The target is pathogenesis-related protein 2 from Petroselinum crispum.

Target sequence: MGAVTTDVEVASSVPAQTIYKGFLLDMDNIIPKVLPQAIKSIEIISGDGGAGTIKKVTLGEVSQFTVVKQRIDEIDAEALKYSYSIIEGDLLLGIIESITSKFTVVPTDGGCIVKNTTIYTPIGDAVIPEENVKEATEQSGMVFKAIEAYLLANPGAY

Starting binder sequence: GREELIRRLERFARVVREDAKEAAEEVRRKGATEELGRIYFIALFFFRTILEIALVLILYLRSQ

Predicted starting complex, target first:
Amino acid sequence: MGAVTTDVEVASSVPAQTIYKGFLLDMDNIIPKVLPQAIKSIEIISGDGGAGTIKKVTLGEVSQFTVVKQRIDEIDAEALKYSYSIIEGDLLLGIIESITSKFTVVPTDGGCIVKNTTIYTPIGDAVIPEENVKEATEQSGMVFKAIEAYLLANPGAY
Amino acid sequence: GREELIRRLERFARVVREDAKEAAEEVRRKGATEELGRIYFIALFFFRTILEIALVLILYLRSQ
């Protein structure tokens, strides 16, 4: 049995504190607005927004997946750390026990760097090949970079 | 079945990409402000994470 981990770093021209507050306070409202076909809504169903809070994430209808539950695992505002786990939902396919995302936002002279570690924990003895995770990270990263390049080509984007 | 799950994940990945593309077009159309840049960076970072998850699961199912 073994968890598989990815690590990603993405630079931003936005100040670190602003990005961190966005992850904590704004994500629930922003995501359904900007990604409406993928995510229909995000609602707190237990807790007060701190560690231990459970959120119901309702997925868009096109995929025919329905709901996942997300738990806030850690908040450390002094270290600019935030983490949560997807702990339940049909998107996990009965093969993944949880998917944990850990974020650390690091200030830089030009804005910040967001460090993100994702941990895939399989159920039982299921094995997720590291090569598949590496390929997925590369493919998702290329799409992100293509969008970023498109925005940078627009003089008003930054 | 396995093939049906792959199709569902592919549809999920497709709408995630479509949403991200529309978001980028919105930023281009409106011109970036500091607040808009923050909003779209957060959404696009989350998009990257969701897309990664879908791709991990698709590749896993195809390898079984």

All structures and effects on binding come from a computational model's assessment of the interface, not from measurement.

## Trial 1: position 12

With leucine in place of Phe12 in its first helix, the binder is predicted to bind better than the starting design. Both side chains touch the target's Ala38 and Ser63, but leucine exchanges target Leu91 for target Leu59. The smaller, branched side chain may fit this mostly nonpolar patch more easily. This variant becomes the current lead.

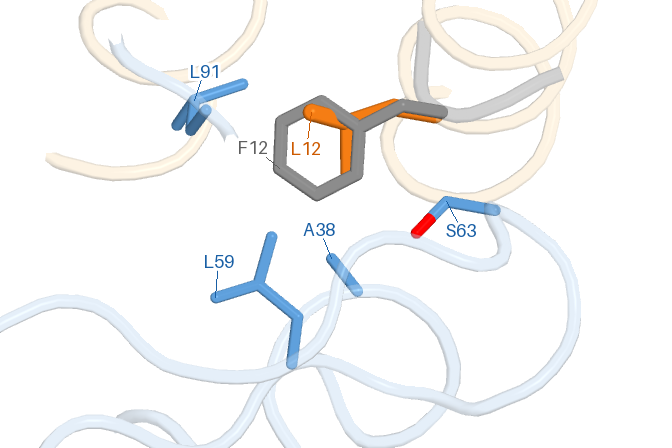
Leucine (orange) in place of Phe12 (gray), with target Ala38, Leu59, Ser63 and Leu91 in blue. In every panel, a dashed line is a polar contact in that particular model; the description keeps to bonds found in a majority of the models.

## Trial 2: positions 38, 46 and 48

Serine in place of Arg38, glycine in place of Phe46 and phenylalanine in place of Arg48, all in the second helix, give a design far inferior by the score. Position 38 loses its salt bridge to target Asp26, and position 48 its hydrogen bond to the backbone of target Thr137. Glycine gives up a hydrophobic cluster that includes target Phe23, Met27 and Ile31, and may also loosen the helix. Any of these losses could contribute, and the changes are dropped.

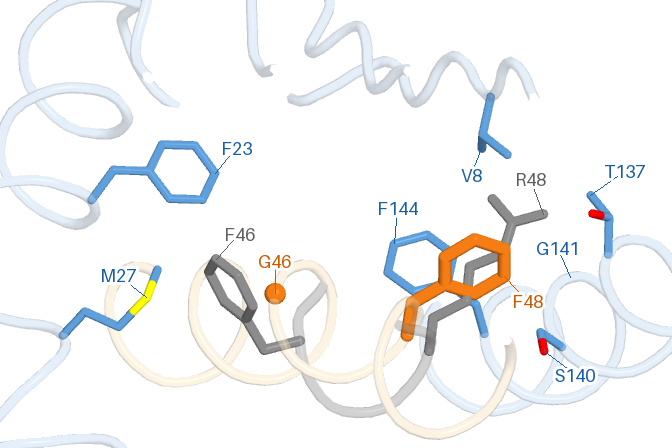
Phenylalanine in place of Arg48 and glycine in place of Phe46, with target Phe23, Met27, Thr137 and Phe144.

## Trial 3: position 48

On its own, phenylalanine in place of Arg48 is predicted to bind worse than the current lead, which stands. The ring still meets target Val8 and Ser140 but loses Phe144 and cannot hydrogen-bond to Thr137. The site appears to suit arginine's long stem and polar tip. The penalty is smaller than in trial 2, suggesting that at least one of the other changes there also hurts.

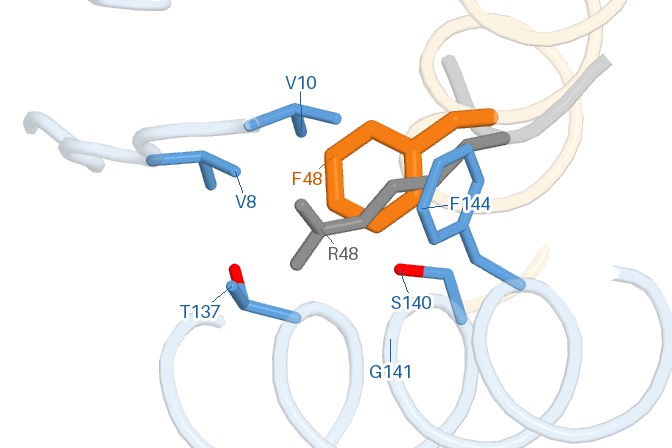
Phenylalanine in place of Arg48, beside target Val8, Thr137, Ser140, Gly141 and Phe144.

## Trial 4: position 45

Methionine in place of Phe45 leaves predicted binding about the same and is not kept. This second-helix position retains target Val10 and Phe103 while losing Phe23, Val114 and Asn116. A flexible hydrophobic side chain seems adequate here, despite touching less of the pocket.

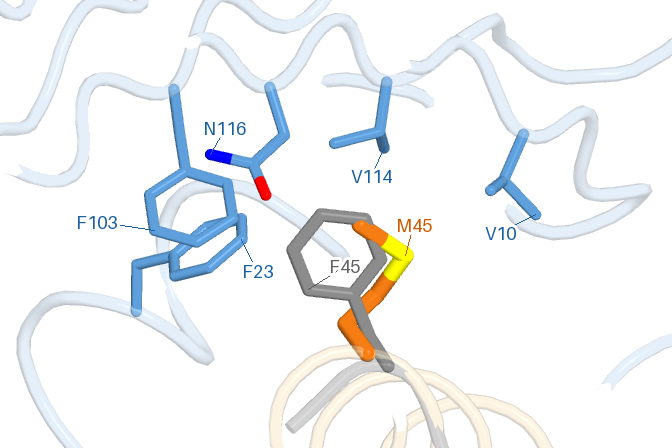
Methionine in place of Phe45, among target Val10, Phe23, Phe103, Val114 and Asn116.

## Trial 5: position 43

Isoleucine in place of Ala43, in the second helix, is inferior by the score and is set aside. Alanine rests against target Val34, and isoleucine reaches Leu35 as well. However, binder Leu12 and Val16 both lose contact with target Ala38, so the added bulk may disturb how the first helix sits.

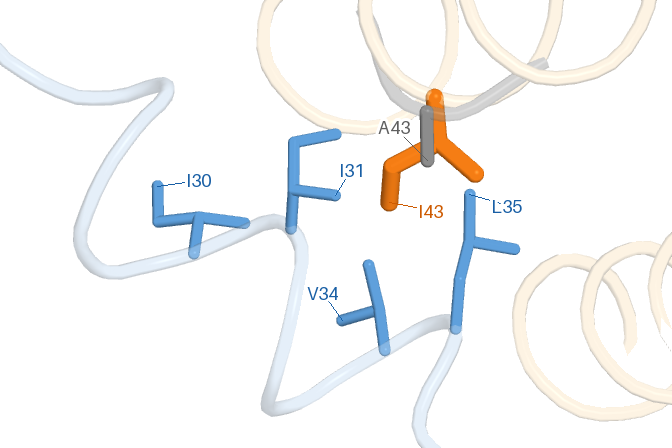
Isoleucine in place of Ala43, near target Ile30, Ile31, Val34 and Leu35.

## Trial 6: positions 37, 39 and 49

The second helix takes arginine in place of Gly37, glutamate in place of Ile39 and glutamate in place of Thr49, and the result is predicted to bind better. Arg37 hydrogen-bonds to target Ser13, where glycine has no lasting contact. Glu39 preserves the packing against target Ile30 and adds a salt bridge to Lys33. Whereas Thr49 only grazes target Asn116, Glu49 hydrogen-bonds to target Tyr84 and Ser101 and lies against Phe103. The new polar pairings plausibly explain the gain, though no single change can be credited. All three enter the current lead.

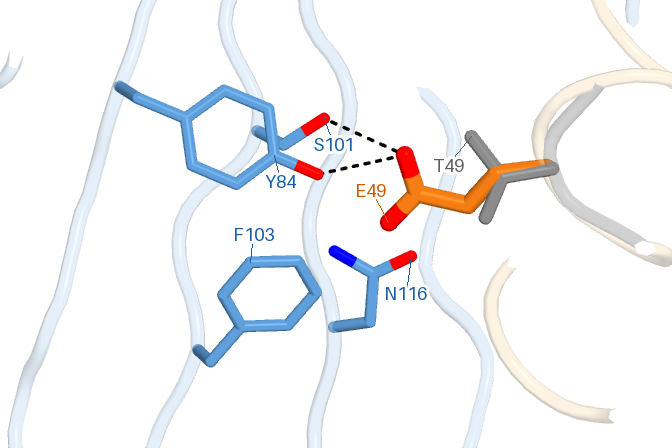
Glutamate in place of Thr49, with target Tyr84, Ser101, Phe103 and Asn116.

## Trial 7: positions 38, 48 and 50

A variant with glutamate in place of Arg38, glutamine in place of Arg48 and leucine in place of Ile50 is predicted to bind worse and is discarded. All three positions keep their packing partners. However, Glu38 replaces the salt bridge to target Asp26 with a like charge, and Gln48 lacks the hydrogen bond that arginine makes to target Asn116 in the current lead. These polar losses are the likeliest cause.

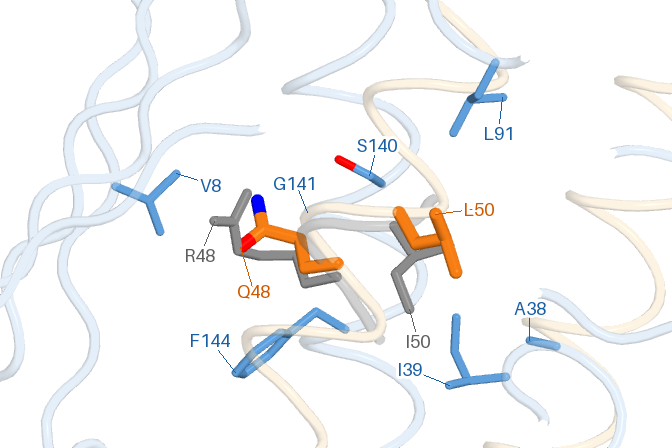
Glutamine in place of Arg48 and leucine in place of Ile50, with target Val8, Ile39, Ser140 and Phe144.

## Trial 8: positions 17, 37 and 59

Together, tyrosine in place of Arg17, asparagine in place of Arg37 and lysine in place of Leu59 are far inferior by the score. The binder adopts a different pose, in which position 17 leaves target Val143 and position 37 leaves target Ser13. Position 59, formerly against target Asn132 and Glu135, now only brushes Gln37. With the whole binder shifted, the contacts cannot show which change is responsible. None is retained.

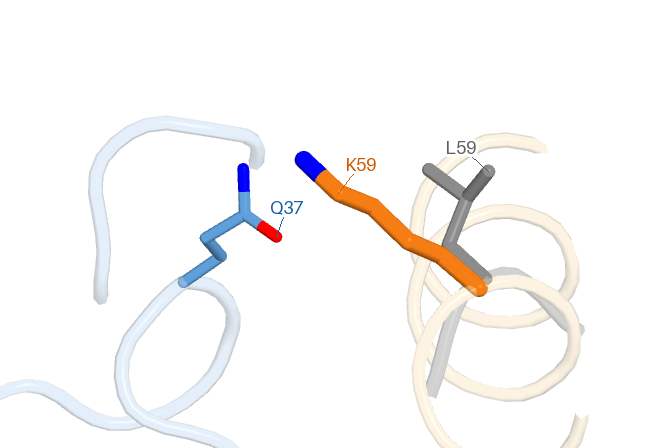
Lysine in place of binder Leu59, near target Gln37, with the old binder laid onto the new pose.

## Trial 9: positions 19, 46 and 52

Glutamate in place of Asp19, alanine in place of Phe46 and glutamine in place of Glu52 yield a design predicted to bind slightly worse, so the current lead stays. Glu19 keeps the hydrogen bonds to the backbone of target Gln37 and Ala38 but loses the one to the Gln37 side chain. Ala46 touches only target Ile31, while Gln52 still bonds to target Tyr120 and Thr137 and adds Thr118. The small cost suggests that a ring at position 46 is not essential.

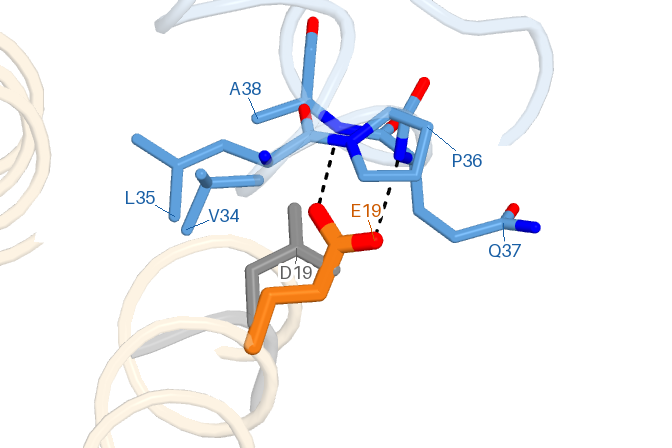
Glutamate in place of Asp19, beside target Leu35, Pro36, Gln37 and Ala38.

## Trial 10: position 44

With serine in place of Leu44, the binder is predicted to bind far worse, and leucine is retained. From the second helix, leucine presses against target Phe144 and Ile147, a nonpolar surface that a small polar side chain would cover poorly. The variant cannot be placed reliably on the target, so its contacts are uncertain, but the result suggests that Leu44 is a hydrophobic anchor.

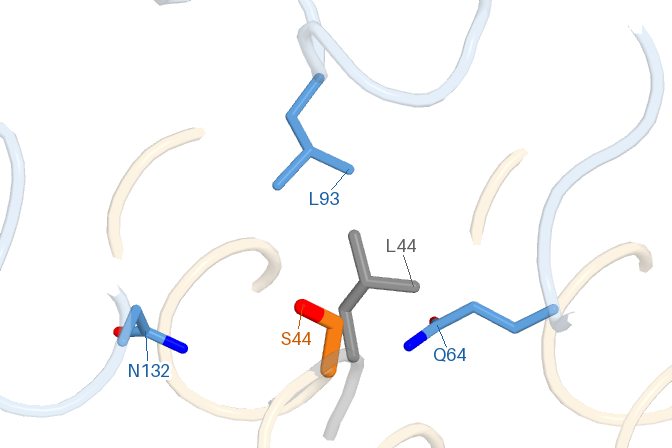
Serine in place of Leu44, with target Gln64, Leu93 and Asn132 and the old binder laid onto the new pose.

## Trial 11: position 16

Phenylalanine in place of Val16, in the first helix, is slightly inferior by the score and is not adopted. Valine touches only target Ala38, whereas the ring also reaches Leu35 and Ile39. One turn away, binder Leu12 loses target Ala38 and Leu59, so the larger residue may gain its contacts at a neighbor's expense.

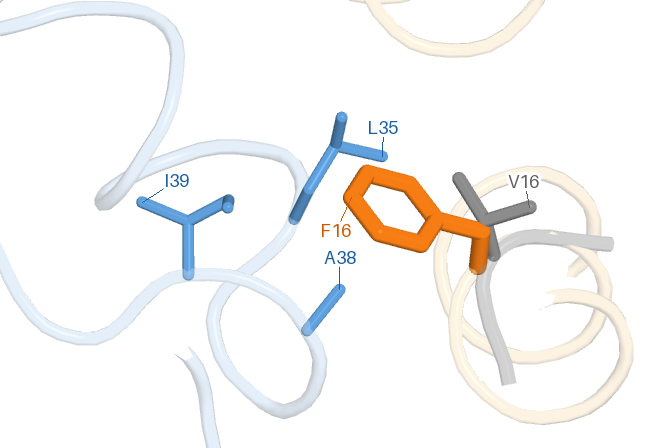
Phenylalanine in place of Val16, with target Leu35, Ala38 and Ile39.

## Trial 12: positions 21, 46 and 55

The combination of glutamate in place of Lys21, isoleucine in place of Phe46 and phenylalanine in place of Leu55 is slightly superior by the score. Glu21 settles against target Ile147, which lysine hardly reaches. Phe55 keeps target Ala136 and Gln139 and adds Ser140. Ile46 holds target Met27 and Ile31 but gives up Phe23, Tyr84 and Phe103. Added packing at positions 21 and 55 may outweigh that loss, although the effects are not separated. All three changes join the current lead.

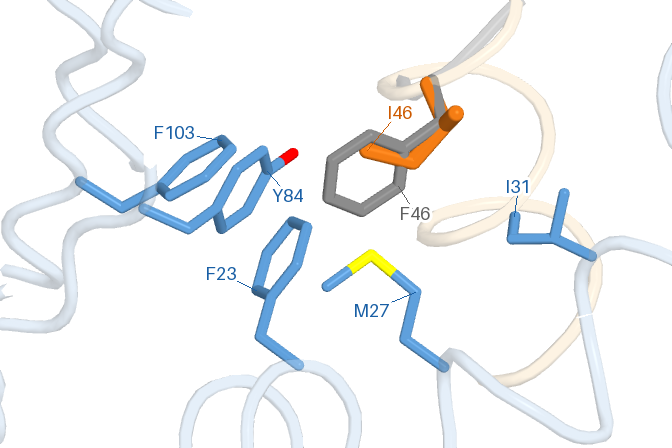
Isoleucine in place of Phe46, among target Phe23, Met27, Ile31, Tyr84 and Phe103.

## Trial 13: positions 40, 46 and 52

Leucine in place of Tyr40, phenylalanine in place of Ile46 and leucine in place of Glu52 leave the design about level by the score. Leu40 keeps target Leu151 but loses Tyr158, and Phe46 touches the same residues as isoleucine. Leu52 trades hydrogen bonds with target Thr6, Tyr120 and Thr137 for packing against Thr6, Ala136 and Thr137. Nonpolar contact may compensate for the lost bonds. The current lead is unchanged.

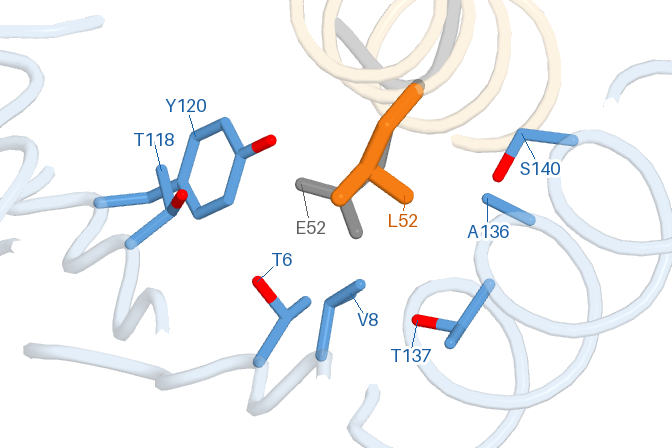
Leucine in place of Glu52, with target Thr6, Tyr120, Ala136 and Thr137.

## Trial 14: position 59

A binder with only lysine in place of Leu59 is predicted to bind about as well as the current lead and does not replace it. Near the end of the second helix, lysine keeps leucine's contacts with target Asn132, Glu135 and Ala136, adding a salt bridge to Glu135 and a hydrogen bond to Gln139. These may merely repay the cost of taking the charge out of water. The result points toward the other changes in trial 8, although the background differs.

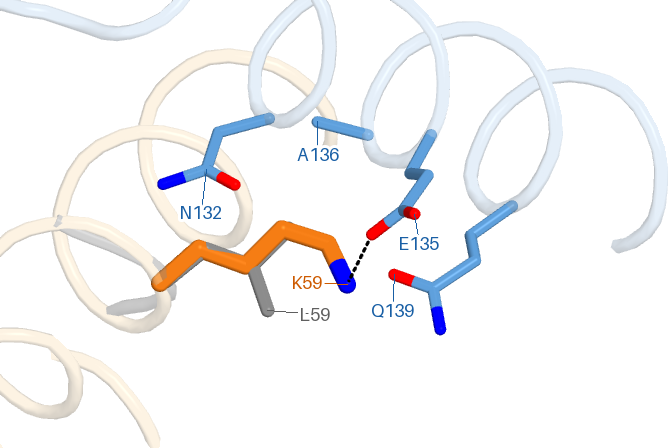
Lysine in place of binder Leu59, beside target Asn132, Glu135, Ala136 and Gln139.

## Trial 15: positions 14, 32 and 43

With tyrosine in place of Arg14, phenylalanine in place of Ala32 and valine in place of Ala43, the design is predicted to bind worse and is dropped. Position 14 loses a marginal contact with target Val62, and position 32, in the binder's loop, moves from target Ala157 to Leu151. Val43 extends beyond target Val34 to Leu35, as isoleucine does in trial 5. This fits a preference for a small residue at position 43 without isolating it.

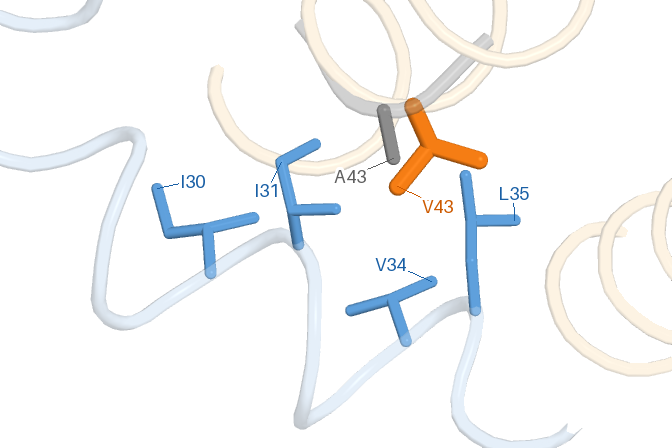
Valine in place of Ala43, near target Ile30, Ile31, Val34 and Leu35.

## Trial 16: positions 32, 40 and 45

Glycine in place of Ala32, phenylalanine in place of Tyr40 and isoleucine in place of Phe45 make little difference to predicted binding and are not carried forward. Gly32 exchanges contact with target Ala157 for a backbone hydrogen bond to Gly156, while Phe40 keeps both of tyrosine's partners. Ile45 loses target Val10 and Asn116 but retains Phe23, Phe103 and Val114, again suggesting that this pocket accepts varied hydrophobic shapes.

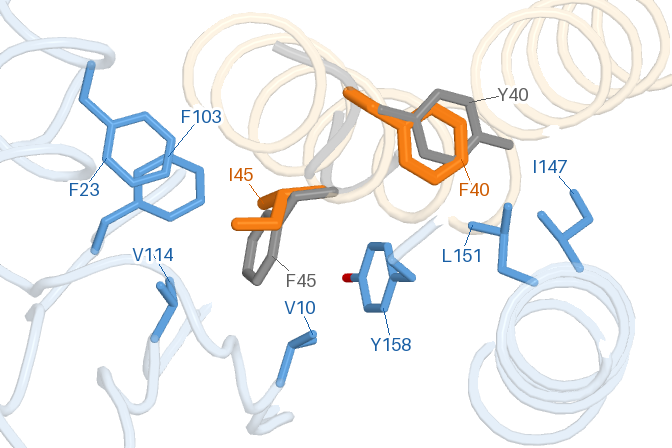
Isoleucine in place of Phe45 and phenylalanine in place of Tyr40, with target Phe23, Phe103, Val114, Leu151 and Tyr158.

## Trial 17: position 52

Glutamine in place of Glu52 is comparable by the score, and glutamate stays. The amide maintains hydrogen bonds to target Tyr120 and Thr137 and swaps Thr6 for Thr118. All these partners are uncharged, which may explain why the negative charge appears dispensable.

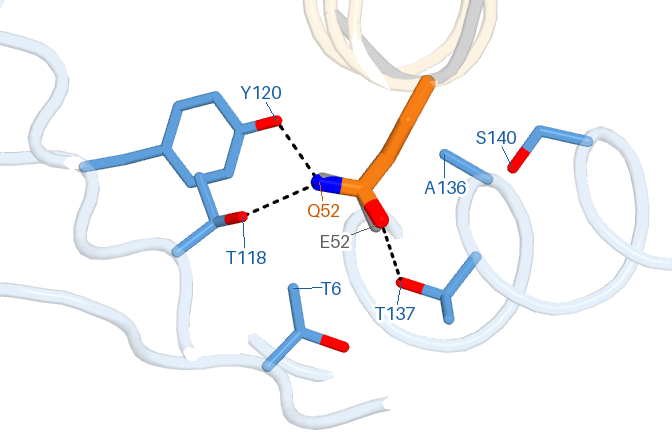
Glutamine in place of Glu52, with target Thr6, Thr118, Tyr120 and Thr137.

## Final design and target preferences

The best design overall comes from trial 12 and is predicted to bind far better than the start. Its changed residues are Leu12, Glu21, Arg37, Glu39, Ile46, Glu49 and Phe55.

Final binder sequence: GREELIRRLERLARVVREDAEEAAEEVRRKGATEELRREYFIALFIFREILEIAFVLILYLRSQ

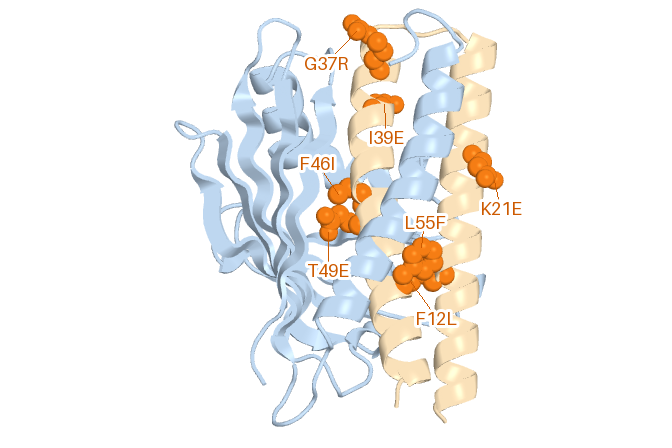
The final complex, with the target pale blue, the binder pale orange and side chains that differ from the start as orange spheres.

The predictions favor a binder whose second helix carries most of the interface through hydrophobic packing and well-placed polar groups. Single changes give the clearest support to Leu44 against target Phe144 and Ile147, to Arg48 with its hydrogen-bonding tip, and to a small Ala43 beside target Val34. Grouped changes support Arg38 opposite target Asp26, Glu39 opposite target Lys33 and Glu49 near target Ser101, along with Arg37, whose partners vary. On the first helix, the predictions favor moderately sized aliphatic residues at positions 12 and 16 around target Ala38, while Asp19 supplies hydrogen bonds to the same loop.

Binder positions 40, 45 and 46 appear to accept several hydrophobic side chains, and positions 52 and 59 tolerate both polar and nonpolar ones. The predictions argue against a small polar residue at 44, added bulk at 43 or, mildly, at 16, and phenylalanine at 48. Less directly, they also disfavor glycine at 46 and losing the positive charge at 38.